The target is the tail assembly chaperone from Hoeflea sp.

Target sequence: MMTTEHATISEAQAAKDRQSKSRVAFPLAGDDAYLHFNLKSIAALETAAGLIVPDWMDRGFNSFGLIERLTLDGNAAMIRAILDSGLKRLGEDGKMTLMAEVDLDEIDWPMSEVARPALEVICHAYHGETYSEVLAKAMAAAEAAEGGAA

Starting minibinder: MSDSERRIRELRAQLFRLEIAINYLESVRDSPDEDEDAEDISDKLFRLRRQYRRVKEELREELRR

Modelled complex:
Amino acid sequence: MMTTEHATISEAQAAKDRQSKSRVAFPLAGDDAYLHFNLKSIAALETAAGLIVPDWMDRGFNSFGLIERLTLDGNAAMIRAILDSGLKRLGEDGKMTLMAEVDLDEIDWPMSEVARPALEVICHAYHGETYSEVLAKAMAAAEAAEGGAA
Amino acid sequence: MSDSERRIRELRAQLFRLEIAINYLESVRDSPDEDEDAEDISDKLFRLRRQYRRVKEELREELRR
């Protein structure tokens, strides 16, 4: 019993961890509400980003980088696209379905309350790591490189 | 996969993470909370941008091989 949590994660637990990182609770929309992005959701975000910044490739963006910046900036069109494609209800059968009953024209949620959890799972959908994990690795790597220079 | 191909993939992954972190700090710098230390953000950006340039040059050299 000792050290099980310090030894290795079983394959079943690792699969569950990957699944849990692919969605994030969004209680502003209800107890069973989540943000979750599959391939269809991501394609919708890329389409929306392209409508917001039509010349994004000429400006040197890749699709995730553009979505990242628009989301961080709280761009209303991007926040709407995030909710329209990624706000889902988790059913008792474990199936995620869009919460189409939510009237996006009537919500008053702060855009930062959408943006922050959305970035975690959008990043995970693109790269297999959450946004926070990626940031922590980049910061740690930069600090280690600077420490070695002394 | 060759050692060179593996290294190219690793360098591209590093650049990607650095781009994310730089974008994040630029956003924070452009819209700071009262609690955030602007000098600390600028110092982190400087270090991240320097590391980005180093990795980008390593990638250029590896692609020439």

Every structure and binding outcome here is a computed prediction, and none has been measured.

The first step makes the replacement N23V in the binder's first helix, where N23 rests against the target's E68 and hydrogen-bonds to it. The predicted effect on binding is negative, so the starting design remains the reference, the best design so far and the base for the next step. The variant cannot be placed on the target with confidence. Valine has no side-chain amide, and the missing hydrogen bond is a likely cause.

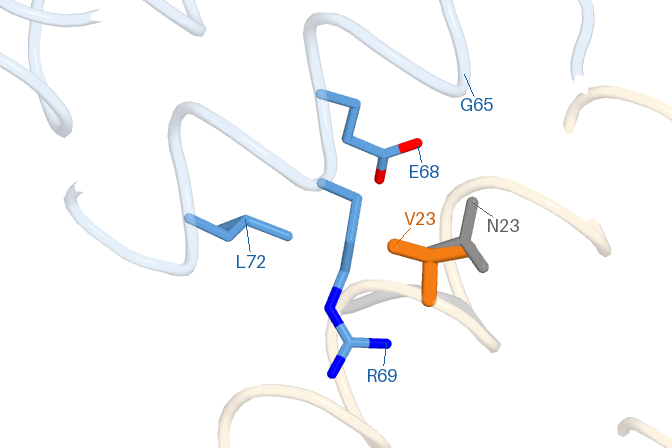
N23V laid onto the reference pose near target G65, E68, R69 and L72, with the old side chain gray, the new one orange and target residues blue. These views use one predicted model apiece and draw its polar contacts as dashes; some don't hold up in repeat predictions, and the text doesn't count them.

L25M, also in the first helix, replaces a leucine that lies against the target's M139. This variant is predicted to bind far more tightly and becomes the reference. M25 still meets M139, while in the binder's second helix L48 gains contact with target A138 and Q51 with target A142. The flexible, unbranched methionine may let both helices settle more closely onto the target.

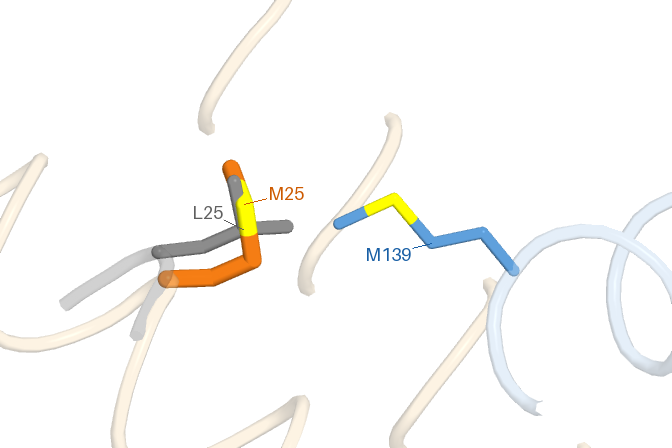
L25M beside target M139.

S27G removes the small first-helix side chain that touches the target's L72. Its computed effect on binding is unfavorable, and serine stays. G27 makes no lasting contact, and binder Y24 comes away from target Y131. Glycine probably costs both local packing and some helix stability.

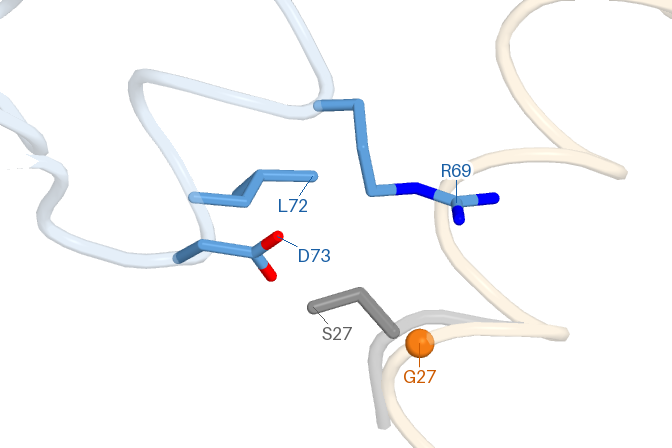
S27G with target R69, L72 and D73.

Y24F takes the hydroxyl off a first-helix tyrosine that sits against the target's Y131, L135 and M139. Carrying Y24F, the modelled complex appears less stable than the reference, which is kept. F24 holds on to Y131 and L135 but no longer reaches M139, suggesting that the tyrosine's extra length is useful in this arrangement.

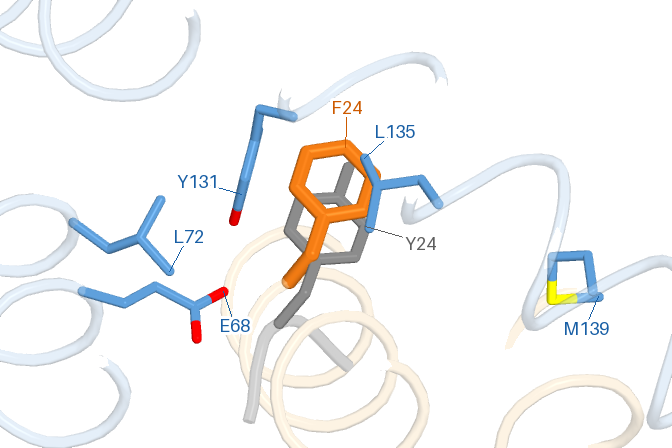
Y24F among target E68, L72, Y131, L135 and M139.

N23Y puts an aromatic ring in place of the asparagine bonded to target E68. As a result, a great deal of predicted affinity is lost, and the replacement is dropped. No reliable bound arrangement emerges. Tyrosine can donate a hydrogen bond, but its hydroxyl lies much farther from the backbone, and the ring may not fit where the short amide does.

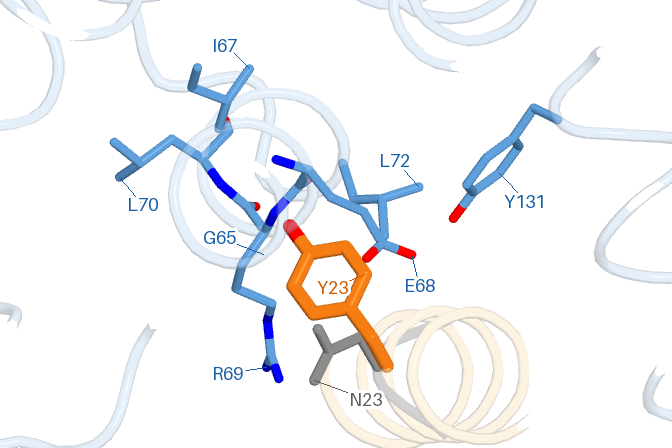
N23Y laid onto the reference pose, with target residues including G65, E68, R69, L72 and Y131.

R17K changes a first-helix arginine that forms a salt bridge with target E129 and leans on target V134 and K137, close to the latter's positive charge. For this variant the interface is predicted to bind worse, so arginine stays. K17 keeps the salt bridge and V134 but leaves K137. Charge alone seems insufficient, and arginine's longer reach and broad guanidinium group may serve both pairing and packing better.

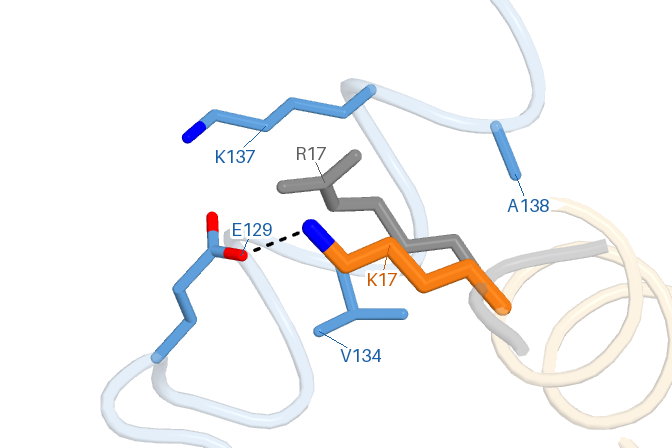
R17K with target E129, V134, K137 and A138.

R17M swaps the same arginine, the partner of target E129, for a long uncharged chain. The predicted effect on binding is strongly negative, and the reference stands. M17 touches target V134 and K137 but cannot form the salt bridge, and target M139 now contacts binder K44 instead of M25. Losing the charge pair probably outweighs any relief from repulsion by K137.

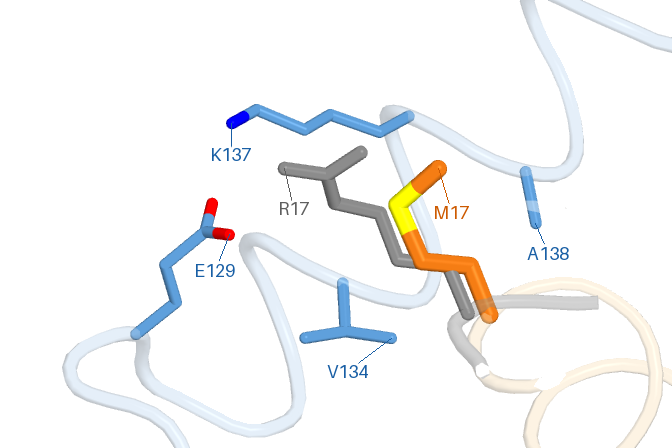
R17M near target E129, V134, K137 and A138.

R17Y tries a polar aromatic residue in place of that salt-bridging arginine. The variant is expected to bind far less tightly than the reference and is set aside. Y17 hydrogen-bonds to target E129 and touches V134, while binder L48 loses target A138. A neutral hydrogen bond appears a poor substitute for the salt bridge, as both uncharged replacements cost more than lysine does.

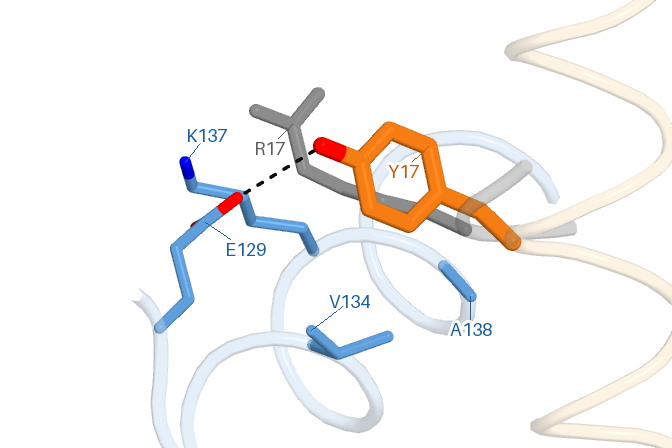
R17Y alongside target E129, V134, K137 and A138.

Q51I falls in the second helix, where the glutamine contacts target A142. Its computed effect is very unfavorable, and Q51 is retained. I51 touches both A142 and A145 of the target, but binder Y24 loses target Y131 and binder L48 loses target A138. The branched side chain may gain its local contact by shifting the binder out of a better overall fit.

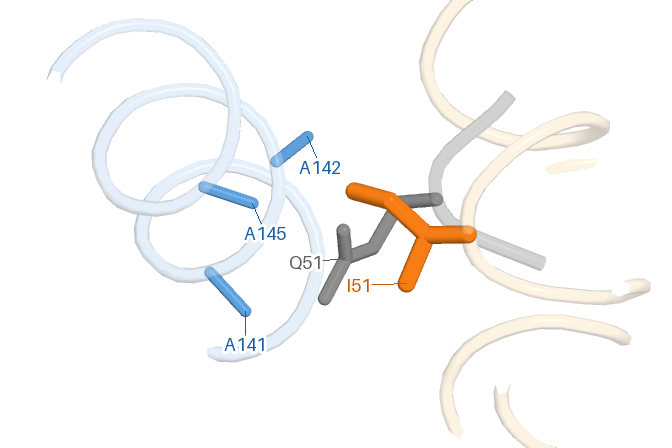
Q51I facing target A141, A142 and A145.

N23L replaces the asparagine at target E68 with a hydrophobic residue of similar shape. With leucine there, the modelled complex appears much less stable, and the reference is unchanged. The binder again has no dependable placement. Since even a near match in shape fares badly, the amide's hydrogen bonding is probably what this site needs.

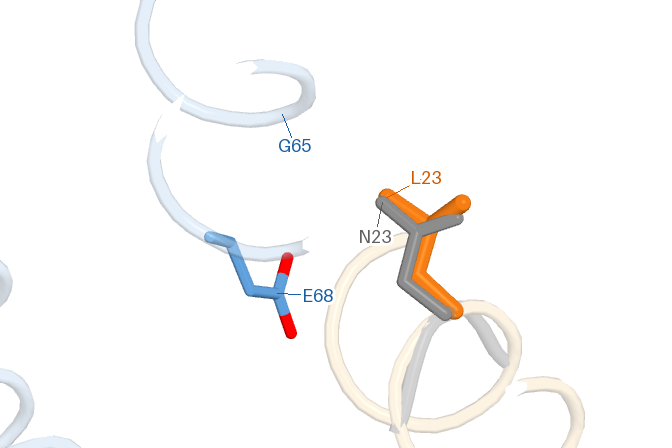
N23L laid onto the reference pose beside target G65 and E68.

R47A trims a second-helix arginine that rests on target E146. Predicted affinity is neither gained nor lost, and the reference keeps R47. Alanine still touches E146, which suggests that the arginine's length and charge add little here.

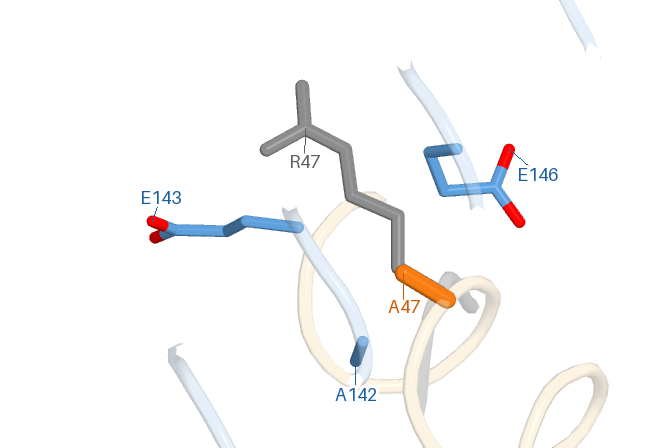
R47A with target A142, E143 and E146.

A21M enlarges a first-helix alanine that only grazes target L135 and A138. The variant's interface is computed to bind far worse, so alanine stays. M21 contacts target L135, A138 and M139, but binder M25 loses M139 and binder L48 loses A138. The new side chain seems to wedge into space that its neighbors need, displacing their packing with its own.

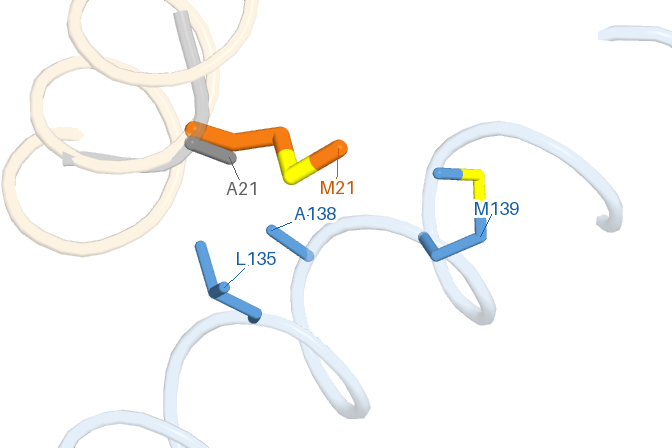
A21M against target L135, A138 and M139.

R54K alters a second-helix arginine in glancing contact with target A145. The predicted effect on binding is neutral, and the replacement is not carried forward. K54 has no persistent contact with the target, as might be expected at the rim of the interface.

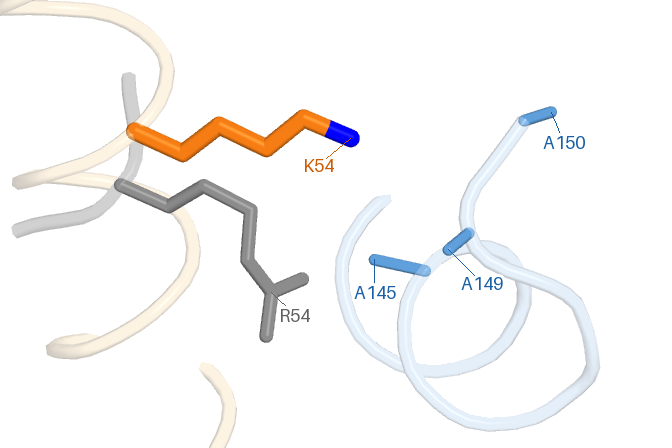
R54K near target A145, A149 and A150.

R54Y gives the same position beside target A145 an uncharged ring. This variant is predicted to bind about as tightly as the reference, which stays in place. Y54 finds no steady partner, though binder R47 gains a salt bridge with target E146 to no evident benefit. Position 54 seems to contribute little.

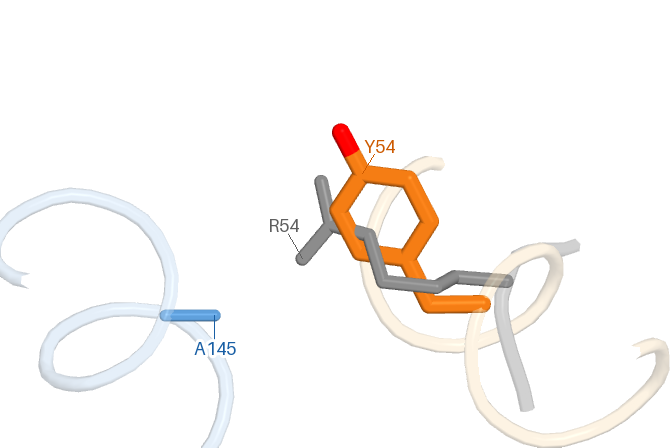
R54Y beside target A145.

I20V shortens by one carbon a first-helix isoleucine nestled among target F64, E68, Y131 and V134. Its computed effect on binding is favorable, and the variant, which also carries L25M, becomes the reference. V20 keeps F64, Y131 and V134 and gives up E68. Binder F16 now reaches target C123 and V134, and binder N23 adds a hydrogen bond to the backbone of target G65, although binder Y24 loses Y131. The smaller residue plausibly lets this stretch of helix sit closer.

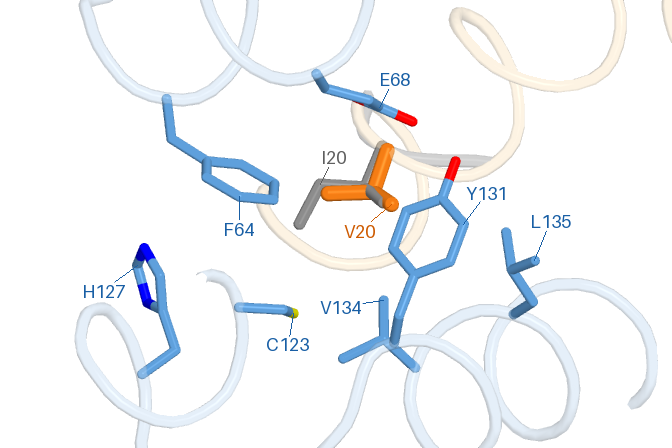
I20V among target F64, E68, C123, H127, Y131, V134 and L135.

R47Y places a ring where the arginine of the new reference still lies against target E146. Carrying it, the modelled complex appears less stable, so R47 stays. Y47 touches E146 too, and the contacts do not explain the decline. Lost charge alone is a doubtful cause, since alanine is tolerated in the earlier reference.

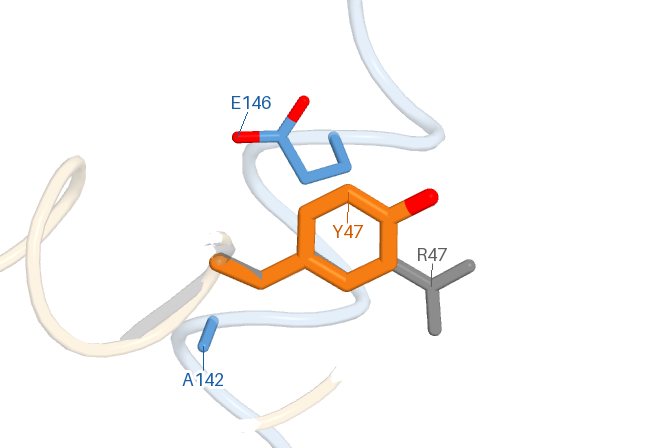
R47Y with target A142 and E146.

S31K changes a binder loop serine that has no regular contact with the target. Predicted affinity ends up about where it was, and serine is kept. K31 hydrogen-bonds to the backbone of target L72 and touches D73, and binder Y24 regains target Y131. The cost of ordering a flexible, probably exposed lysine may cancel these gains.

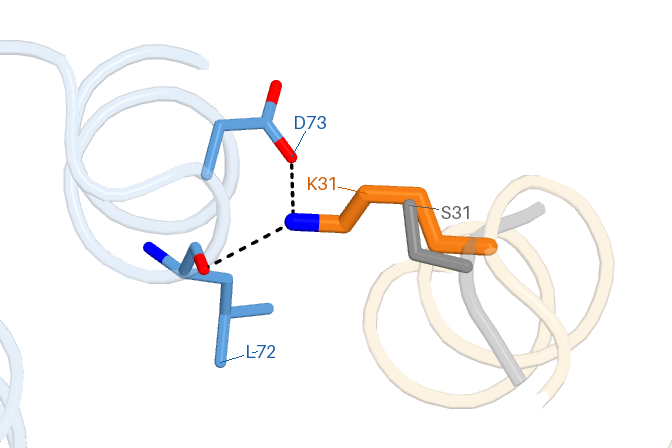
S31K near target L72 and D73.

Y24F is now made alongside V20, where the tyrosine contacts target L72 and L135. For this variant the interface is predicted to bind no differently, and the reference keeps Y24. F24 retains those contacts and adds target Y131. Here the tyrosine has no contact with target M139 to lose, which may be why the same replacement is costly before I20V and harmless after it.

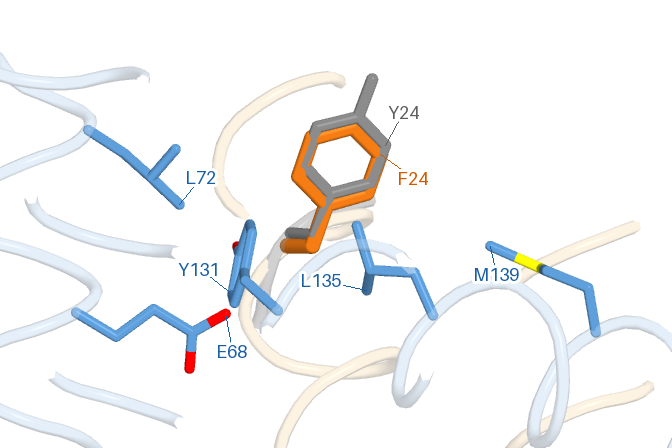
Y24F in the V20 design, with target E68, L72, Y131, L135 and M139.

R47E reverses the charge of the arginine next to target E146. The predicted effect on binding is negative, and the replacement is discarded. E47 still touches E146 but brings a like charge close to it, and binder L18 loses target A138. Repulsion between the carboxylates is a likely cause, and one that alanine would avoid.

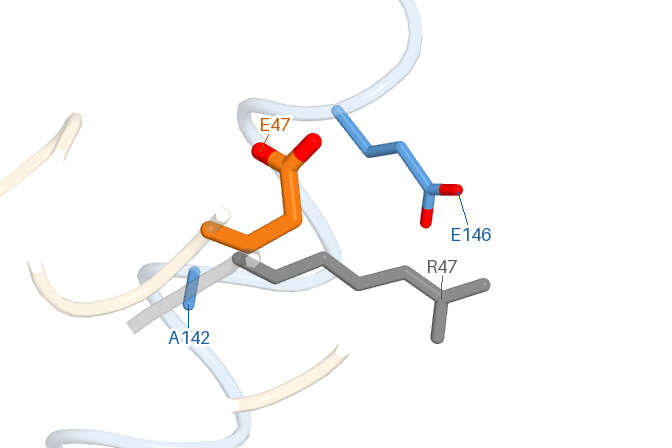
R47E beside target A142 and E146.

The best design overall carries I20V and L25M and is predicted to bind far better than the starting minibinder.

Final sequence: MSDSERRIRELRAQLFRLEVAINYMESVRDSPDEDEDAEDISDKLFRLRRQYRRVKEELREELRR

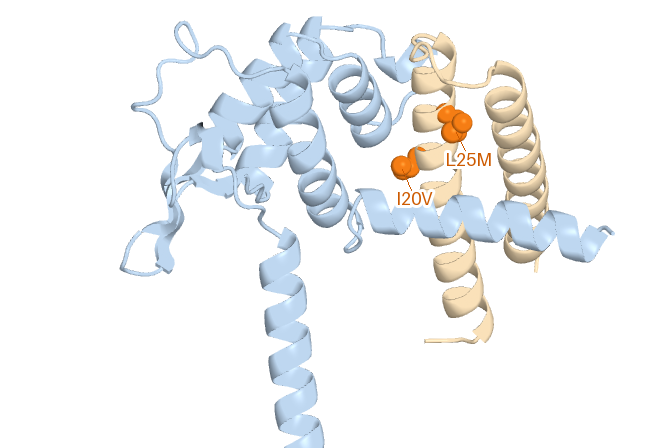
The final complex, with the target pale blue, the binder pale orange and the changed side chains, V20 and M25, as orange spheres.

The predictions favor a binder whose first helix combines closely fitted hydrophobic packing with specific polar contacts. Position 23 calls for asparagine, which hydrogen-bonds to target E68 and the G65 backbone, and valine, leucine and tyrosine all fare worse there. Position 17 does best with arginine paired to target E129, with lysine a poorer choice and the uncharged residues tried much poorer. For packing, the models prefer valine at 20 against target F64, Y131 and V134, a small alanine at 21, and methionine at 25 against target M139. Position 24 supplies an aromatic ring over target L72 and L135, with tyrosine the safer choice, and serine suits position 27 better than glycine. Binder F16 against target F64 and H127, E19 bonded to target N62, and D30 paired with target R69 also belong to the modelled interface, though no step replaces them.

On the second helix, glutamine is favored over isoleucine at 51, facing target A142. Binder L48 lies on target A138, M139 and A142, and binder R50 pairs with target E146, both likewise untested. Position 47 accepts arginine or, in the earlier reference, alanine, while glutamate and tyrosine are best avoided. Position 54 and loop position 31 appear indifferent to the replacements tried. Above all, the predictions argue against giving up the polar contacts at 17 and 23, or adding hydrophobic contact at 21 or 51 at the expense of the packing around them.